Designing an antibody against a VbhA antitoxin domain

The target is an antitoxin VbhA domain-containing protein from Micrococcales.

Target sequence: MTGNSQQPAADVAARRRIVEEAVHSSELEGLAVSSETLQDAEEYINGEIDAHELVTRTRARHGLD

The binder is an antibody Fv, made of heavy and light variable domains.

Starting sequences: VH: QVQLVQSGAEVKKPGSSVKVSCKASGGSITSQLISWVRQAPGQGLEWMGWIILLFGKTNYAQKFQGRVIITADESSNTAYMELNSLKSEDTAVYYCAKRRNYSRSSSSDSPSDTLDIWGQGTMVTVSS VL: DIVLTQTPLSLPVSLGDQASISCRSSQSLLQSNGNTNLHWYLQKPGQSPKLLIYKVSNRFSGVPDRFSGSGSGTDFTLKISRVEAEDLGVYFCSQSDSSVIYTFGAGTKLELK

Computed backbone of the complex, before any changes:
């Protein structure tokens, strides 16, 4: 566990809510969220990567750079 | 609630590009679906596209495919709409807009799928 | 592609009149989950659109009860029972599909005679 391994529980809960809102928005719009994207989102939730890195990975996965 | 504040008016020549910004306050843009809608003078509303920043997903109206680029920057909490190869018919007010935030406890009769939060609009004038 | 057709495009009224605005869709807007995502907005000059009615008939918060929406499938109506000065402006119907492609009608201008 490097970098953000000691994230407070409140920060993890806040990031999980952010991910859940984004997943719900995608599903309401008829967009499937891939298992690979959900794995990256879990790293974000746990503080292993920040939101910028999550976005960078998902944009690269979908060719949106 | 989230508020959306847009960049100021622009005057552009045909063939150039414009990039309009839409800064969110009162909440993170990261989880938001941000739509862009334009309105030519005296005309109706025209949806251009949207972005879901957290998942890096965009969708563009077919009319603008290849000319519009919608981006967002988490660190500045700002979404952007860039329109290339401008023509006089691109003269319009450009809006960013979003739906109300999702809540798992919300009933199915909530306005969750509406555009009920709008930026103030950015006038872009394209003239030779 | 879904097309929304509003009639009339201009509706001159006197204050206190009833007003009725039609919106017709090229395809049924009834979704498999039972929702019909047909909404109405009012835009006053120099302002952003404001939500009035969502999902056919639900008044948004703060919208007076003189506004009512009705319809199903492809045919929808917005009614104003007694027009007031603050009701003047352009009314748009709107829909969103399962891919969040928003469609707007061309608008109906409610204006004084």
């Amino acid at each position: 566990m490097t970098g953000n391994s000691q994230q407070p529980a409140a920060d993890v809960a806040a990031r999980r809510r952010i991910v859940e809102e984004a997943v719900h928005s995608s599903e309401l719009e008829g967009l499937a969220v891939s298992s690979e994207t959900l794995q990256d989102a879990e790293e974000y939730i746990n503080g292993e990567i920040d939101a910028h890195e999550l976005v960078t990975r998902t944009r690269a996965r979908h060719g949106l750079d | 609630q989230v508020q959306l504040v847009q960049s100021g008016a622009e005057v552009k020549k045909p063939g150039s590009s414009v990039k309009v910004s839409c800064k969110a306050s009162g909440g993170s843009i990261t989880s938001q679906l941000i739509s862009w809608v334009r309105q030519a003078p005296g005309q109706g509303l025209e949806w251009m596209g949207w972005i879901i920043l957290l998942f890096g997903k965009t969708n563009y109206a077919q009319k603008f495919q290849g000319r519009v680029i919608i981006t967002a920057d988490e660190s500045s909490n700002t979404a952007y709409m860039e329109l290339n190869s401008l023509k006089s018919e691109d003269t319009a007010v450009y809006y960013c807009a979003k739906r109300r935030n999702y809540s798992r406890s919300s009933s199915s009769d909530s306005p969750s799928d509406t555009l009920d939060i709008w930026g103030q609009g950015t006038m872009v004038t394209v003239s030779s | 592609d879904i097309v929304l057709t509003q009639t009339p495009l201009s509706l001159p009224v006197s204050l206190g009149d009833q007003a009725s605005i039609s919106c017709r869709s090229s395809q049924s807007l009834l979704q498999s989950n039972g929702n019909t995502n047909l909404h109405w907005y009012l835009q006053k000059p120099g302002q952003s659109p404001k939500l009035l009615i969502y999902k056919v008939s639900n008044r948004f918060s703060g919208v007076p009860d003189r506004f009512s929406g009705s319809g199903s499938g492809t045919d929808f109506t917005l009614k104003i029972s007694r027009v007031e000065a603050e009701d003047l402006g352009v009314y748009f119907c709107s829909q969103s599909d399962s891919s969040v492609i928003y469609t707007f009608g061309a608008g109906t201008k409610l204006e004084l005679k």

The site comprises a helix running from I18 to E29, the loop G30 to A32, and later residues including T37, Y44, L54, T58, R59 and H62. Binder residues are labelled heavy or light and numbered sequentially along each chain; unlabelled residues belong to the target. All structures, and all verdicts on binding, come from computation rather than measurement.

Each candidate is made from, and compared with, the best design so far, called the template. The first template is the starting design, which the model cannot place reliably on the target.

1. With heavy K57S, the binder is predicted to bind the target less tightly. The mutation replaces a long, positive side chain in CDR-H2 with a small polar one. Neither version has a dependable pose, so contacts cannot explain the decline.

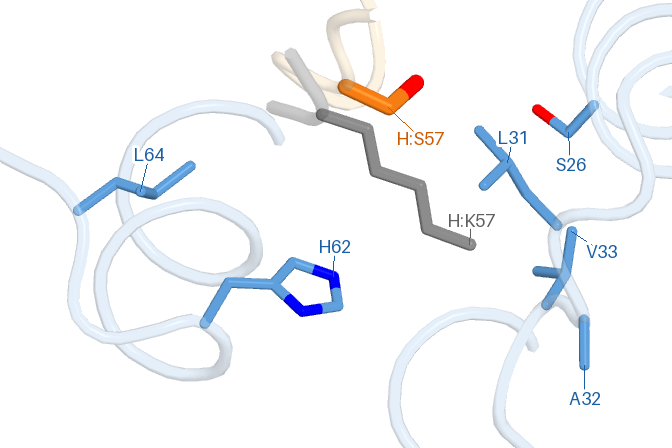
Heavy K57S near target L31, A32 and H62, with the old side chain gray, the new one orange and target residues blue. In every panel, a dashed line is a polar contact in that particular model; a bond that most other predictions lack is treated as absent in the text.

2. The predicted affinity of the variant with heavy S31R and light S98N comes out behind the template's. These mutations enlarge serines in CDR-H1 and CDR-L3, but the binding position remains uncertain, and neither can be singled out.

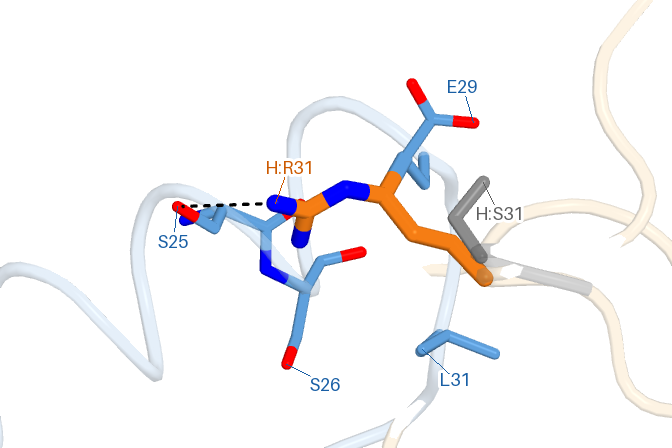
Heavy S31R near target S25, S26 and E29, with the old binder laid onto the new pose.

3. Heavy D113R together with light S99L seems, in the model, to help binding. A defined pose emerges: heavy R113, in CDR-H3, lies against E29 and forms hydrogen bonds involving both residues' backbones, while light L99 grazes L31. Exchanging a negative charge for a positive one plausibly suits the acidic E29, although the mutations are not tested separately. This candidate becomes the template.

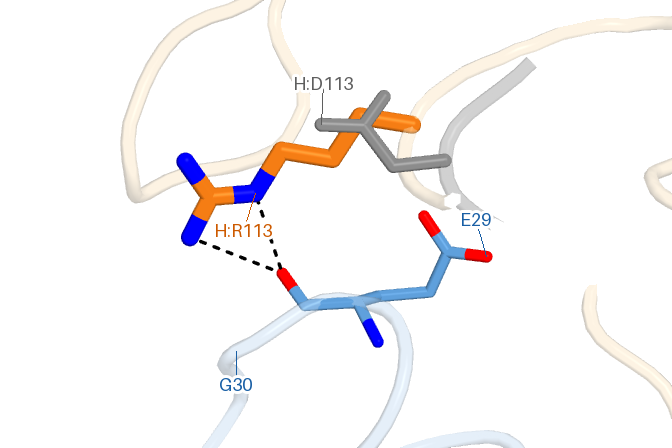
Heavy D113R near target E29 and G30, with the old binder laid onto the new pose.

4. Per the model, heavy L54M with heavy T58Y probably impairs recognition of the target. In CDR-H2, heavy L54 fills a largely hydrophobic patch formed by I18, V19, A22, Y44 and L54, whereas methionine reaches only I18 and V19. Heavy Y58 gives up threonine's faint contacts with R59 and D65, and heavy G56 loses its backbone hydrogen bond to R59. New contacts from heavy L53 and heavy F55 apparently do not compensate.

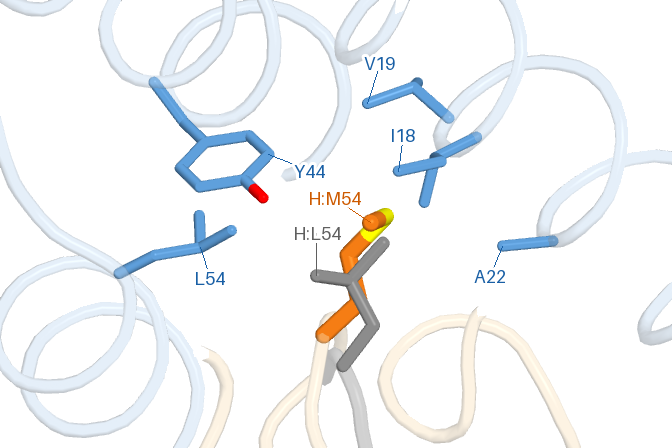
Heavy L54M among target I18, V19, A22, Y44 and L54.

5. Where heavy R99K is made, predicted affinity slips. This CDR-H3 arginine hydrogen-bonds to the side chain and backbone of S25, rests against L28 and E29, and forms a salt bridge with E29. Lysine retains only the side-chain bond to S25 and the packing against E29. Charge alone seems insufficient, perhaps because arginine's broad guanidinium group can reach several partners at once.

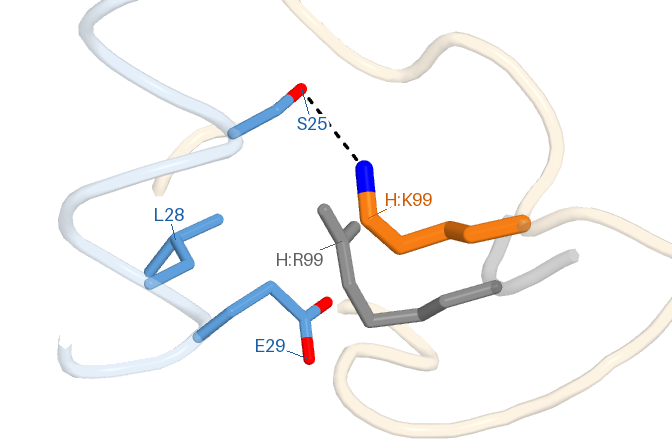
Heavy R99K near target S25, L28 and E29.

6. With light S98D, the binder is expected to hold the target less tightly. Serine brushes G30 and L31, while aspartate makes no lasting contact. Added negative charge may be unwelcome near an acidic target, but such sparse contacts leave the cause uncertain.

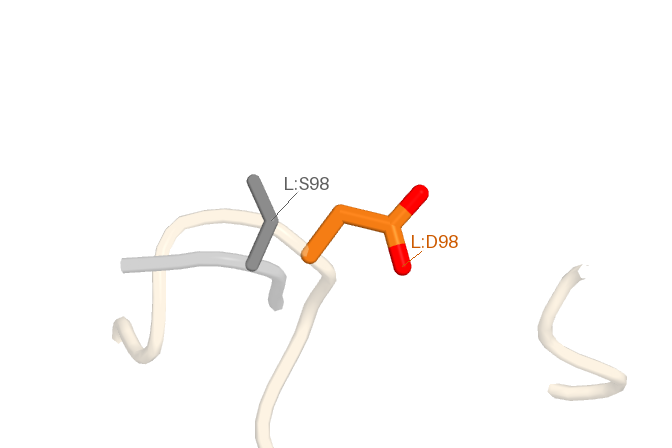
Light S98D, with no target residue close enough to be drawn.

7. The computed affinity of the light V100A variant comes out about even with the template's. Valine in CDR-L3 packs against E29 and L31, and alanine keeps only L31. Meanwhile heavy L33 settles against E29 and light Y102 hydrogen-bonds to it, which may offset the loss. The template is unchanged.

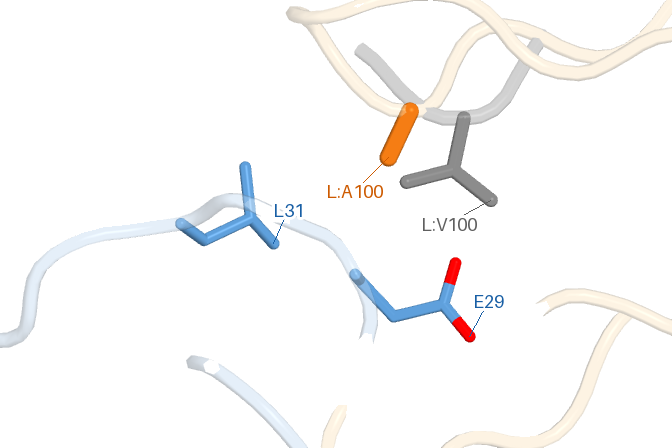
Light V100A beside target E29 and L31.

8. Heavy R104G combined with heavy R113N seems to hurt predicted binding severely. In the template, heavy R104 hydrogen-bonds to the backbone of E20 and lies against H24, while heavy R113 engages E29. With both CDR-H3 arginines gone, no reliable pose remains. Losing holds on separate parts of the helix is a likely cause.

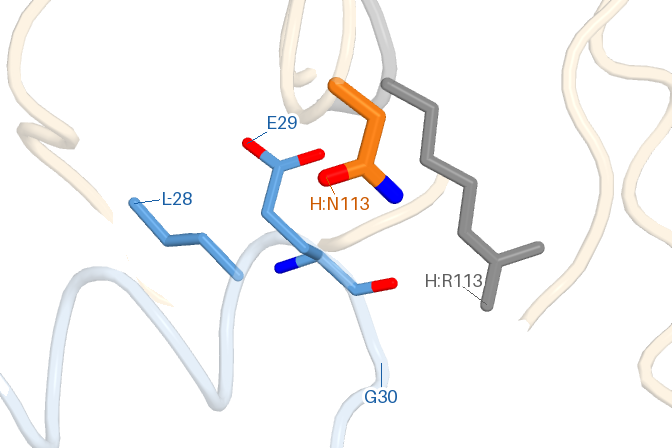
Heavy R113N near target L28, E29 and G30, with the variant laid onto the earlier design's pose.

9. Per the model, heavy I52V with heavy R99K probably weakens recognition. Valine shortens a CDR-H2 side chain that lightly touches S26 and L31, and lysine again replaces the arginine serving S25, L28 and E29. The pose becomes uncertain. Since heavy R99K is unfavorable alone, valine's share is unknown.

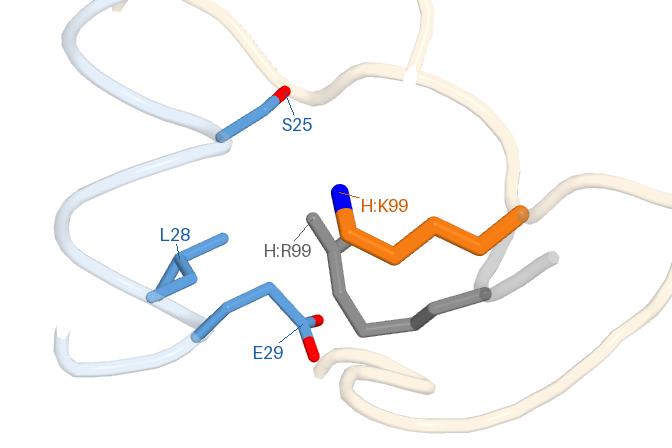
Heavy R99K with target S25, L28 and E29.

10. Where heavy I52T is made alone, computed affinity falls. The model can no longer settle on a pose, although isoleucine's contacts with S26 and L31 are slight. Its hydrophobic bulk may support the surrounding binder loop in a way that the smaller, polar threonine cannot.

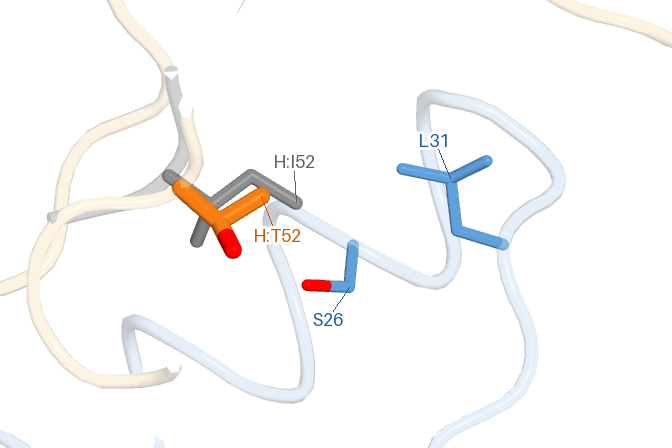
Heavy I52T near target S26 and L31.

11. With heavy R104G alone, the binder is predicted to bind less tightly. Glycine has no side chain to reach E20 or H24 and may also loosen CDR-H3, and the pose is again unreliable. The decline is smaller than for candidate 8, suggesting that heavy R113N adds a cost there.

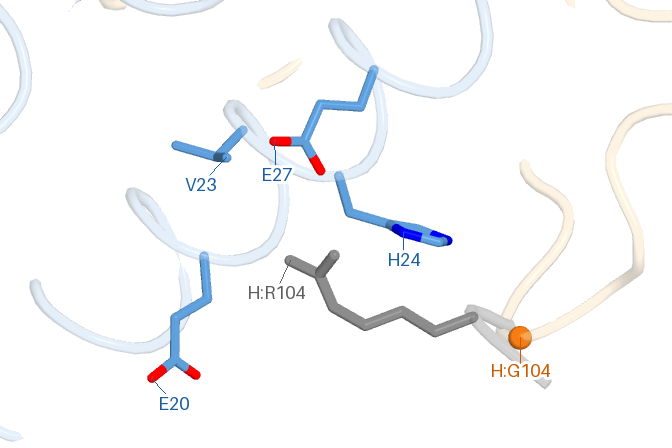
Heavy R104G near target E20, V23, H24 and E27.

12. The predicted affinity of the variant with heavy S103A and light V100I comes out far behind the template's. Heavy S103 only skims H24, while light V100 sits against E29 and L31, and the variant has no trustworthy pose. Isoleucine may crowd a position that tolerates alanine, but loss of the serine hydroxyl could also be responsible.

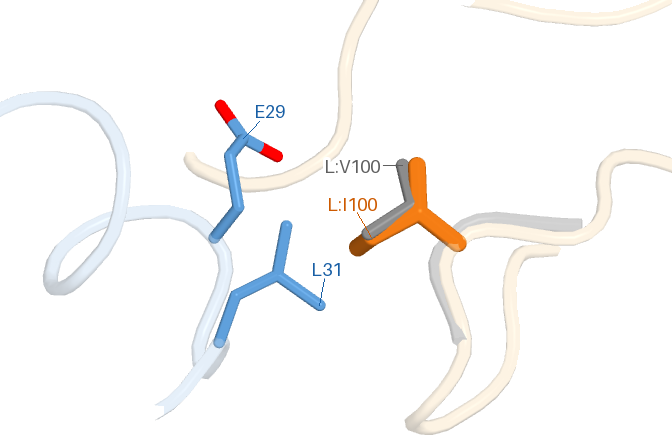
Light V100I near target E29 and L31, with the variant laid onto the earlier design's pose.

13. The combination of heavy K57R, heavy R100K, light S98D and light V100A seems to help predicted binding greatly. Where heavy K57 merely grazes A32, arginine packs against L31 and hydrogen-bonds to the backbone of A32. Heavy position 100 has no steady contact before or after, light D98 loses serine's faint contacts, and light A100 only brushes E29. Heavy S31 gains contact with I18 and a backbone hydrogen bond to S25, and heavy L33 meets E29, although heavy R99 loses its hydrogen bond to S25 and its salt bridge with E29.

Heavy R57 is a plausible contributor, since neither light mutation helps alone, but no candidate isolates it. All four mutations enter the template.

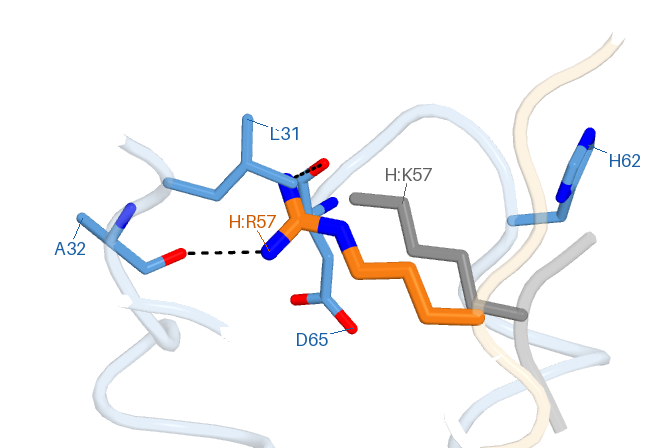
Heavy K57R near target L31, A32, H62 and D65.

14. Per the model, heavy R99K in this new template probably impairs recognition severely. Arginine now just packs against L28, and lysine weakens that contact, while heavy R113 gains a salt bridge with E29. These modest changes do not explain so large a decline; arginine may also help shape CDR-H3.

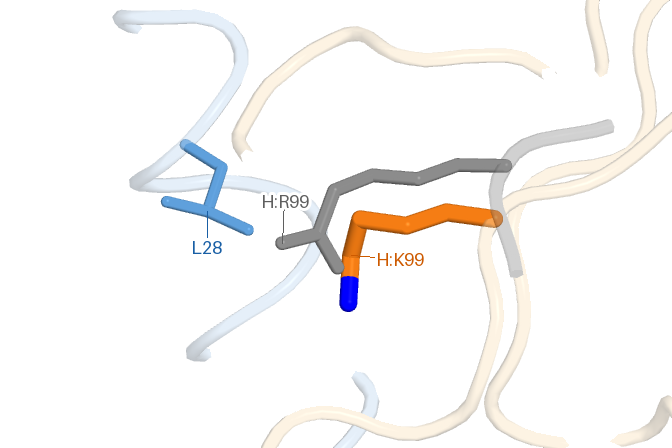
Heavy R99K beside target L28.

15. Where light Y102K is made, predicted affinity climbs. Tyrosine in CDR-L3 hydrogen-bonds to E29 and packs against it, whereas lysine forms a salt bridge with it. Heavy F55 gains contact with L54 but leaves V23, heavy I52 eases away from S26, and heavy R57 from L31. The charge pairing apparently outweighs the lost packing, and this candidate becomes the template.

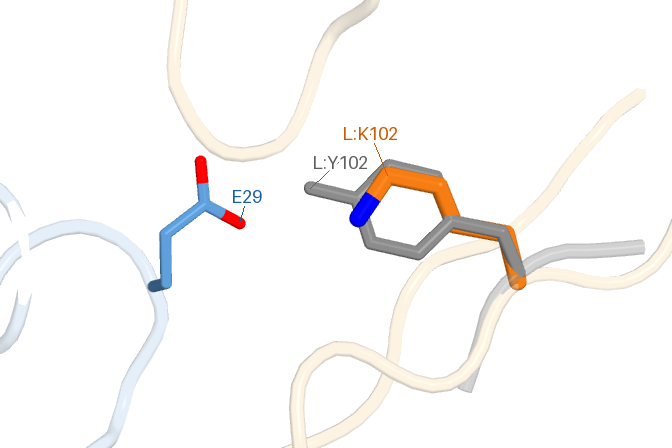
Light Y102K beside target E29.

16. With light A100N, the binder is predicted to bind less tightly. Alanine, which in this template rests against L31, gives way to an asparagine that hydrogen-bonds to the side chain and backbone of E29. However, the light K102 salt bridge disappears, as does the backbone bond from heavy S31 to S25. The new hydrogen bonds seem to displace more valuable interactions.

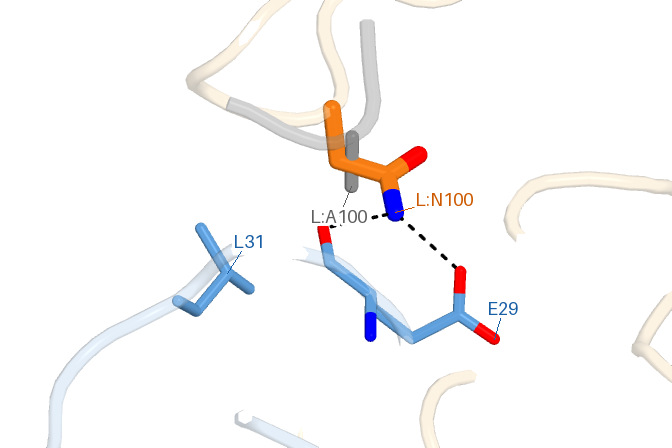
Light A100N near target E29 and L31.

17. The computed affinity of the variant with heavy I52R and heavy S112A comes out far behind the template's. Heavy R52 hydrogen-bonds to S26, and heavy A112 packs more closely on L28 than serine does. Despite these and other new contacts, heavy F55 leaves L54 and T58, and heavy S31 loses its backbone bond to S25. A long, charged residue at heavy 52 may disturb CDR-H2, although the two mutations cannot be separated.

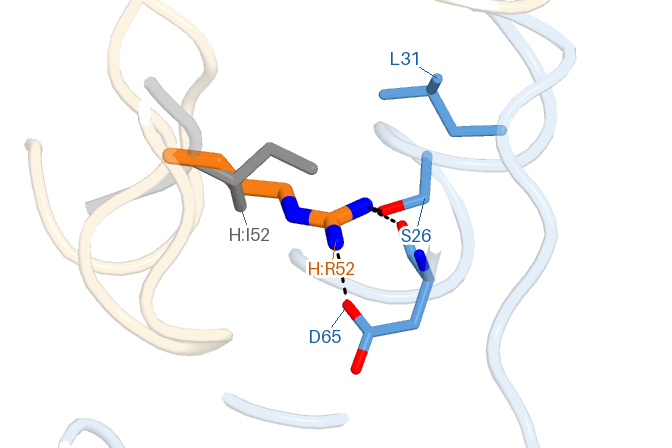
Heavy I52R near target S26, L31 and D65.

The best design is candidate 15, predicted to bind far better than the start and with a confidently modelled interface. It carries heavy K57R, R100K and D113R, and light S98D, S99L, V100A and Y102K.

Final sequences: VH: QVQLVQSGAEVKKPGSSVKVSCKASGGSITSQLISWVRQAPGQGLEWMGWIILLFGRTNYAQKFQGRVIITADESSNTAYMELNSLKSEDTAVYYCAKRKNYSRSSSSDSPSRTLDIWGQGTMVTVSS VL: DIVLTQTPLSLPVSLGDQASISCRSSQSLLQSNGNTNLHWYLQKPGQSPKLLIYKVSNRFSGVPDRFSGSGSGTDFTLKISRVEAEDLGVYFCSQSDDLAIKTFGAGTKLELK

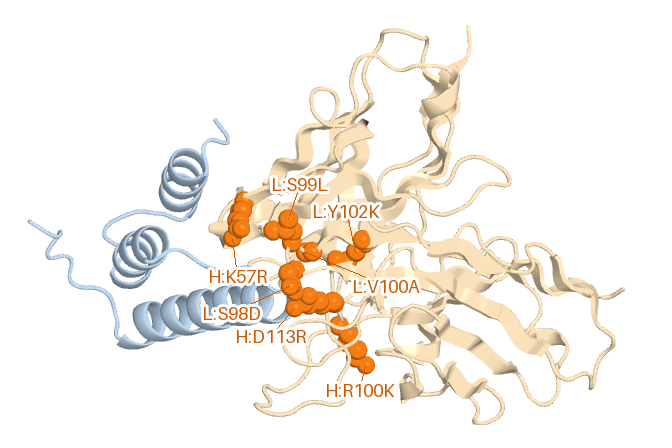
The final complex, with the target pale blue, the binder pale orange and side chains that differ from the start as orange spheres.

For this target, the predictions favor hydrophobic packing from CDR-H2 combined with positive charge around E29. Leucine at heavy 54 covers the patch around I18, V19, A22 and Y44, and the aromatic heavy F55 meets A22, T37, L54 and T58. Heavy W50 and a small, nonpolar residue at light 100 pack against L31. Lysine at light 102 pairs with E29, which heavy R113 and heavy L33 also flank. Arginine is preferred at heavy 99 and at heavy 104, the latter lying against H24. Heavy R57 reaches A32 and H62, while backbone hydrogen bonds from heavy S31 to S25 and heavy G56 to R59 complete the interface.

The predictions argue against lysine at heavy 99, glycine at heavy 104, replacing the isoleucine at heavy 52 and, more tentatively, enlarging light 100. They also disfavor new hydrogen bonds that come at the expense of the E29 salt bridge or the packing of CDR-H2.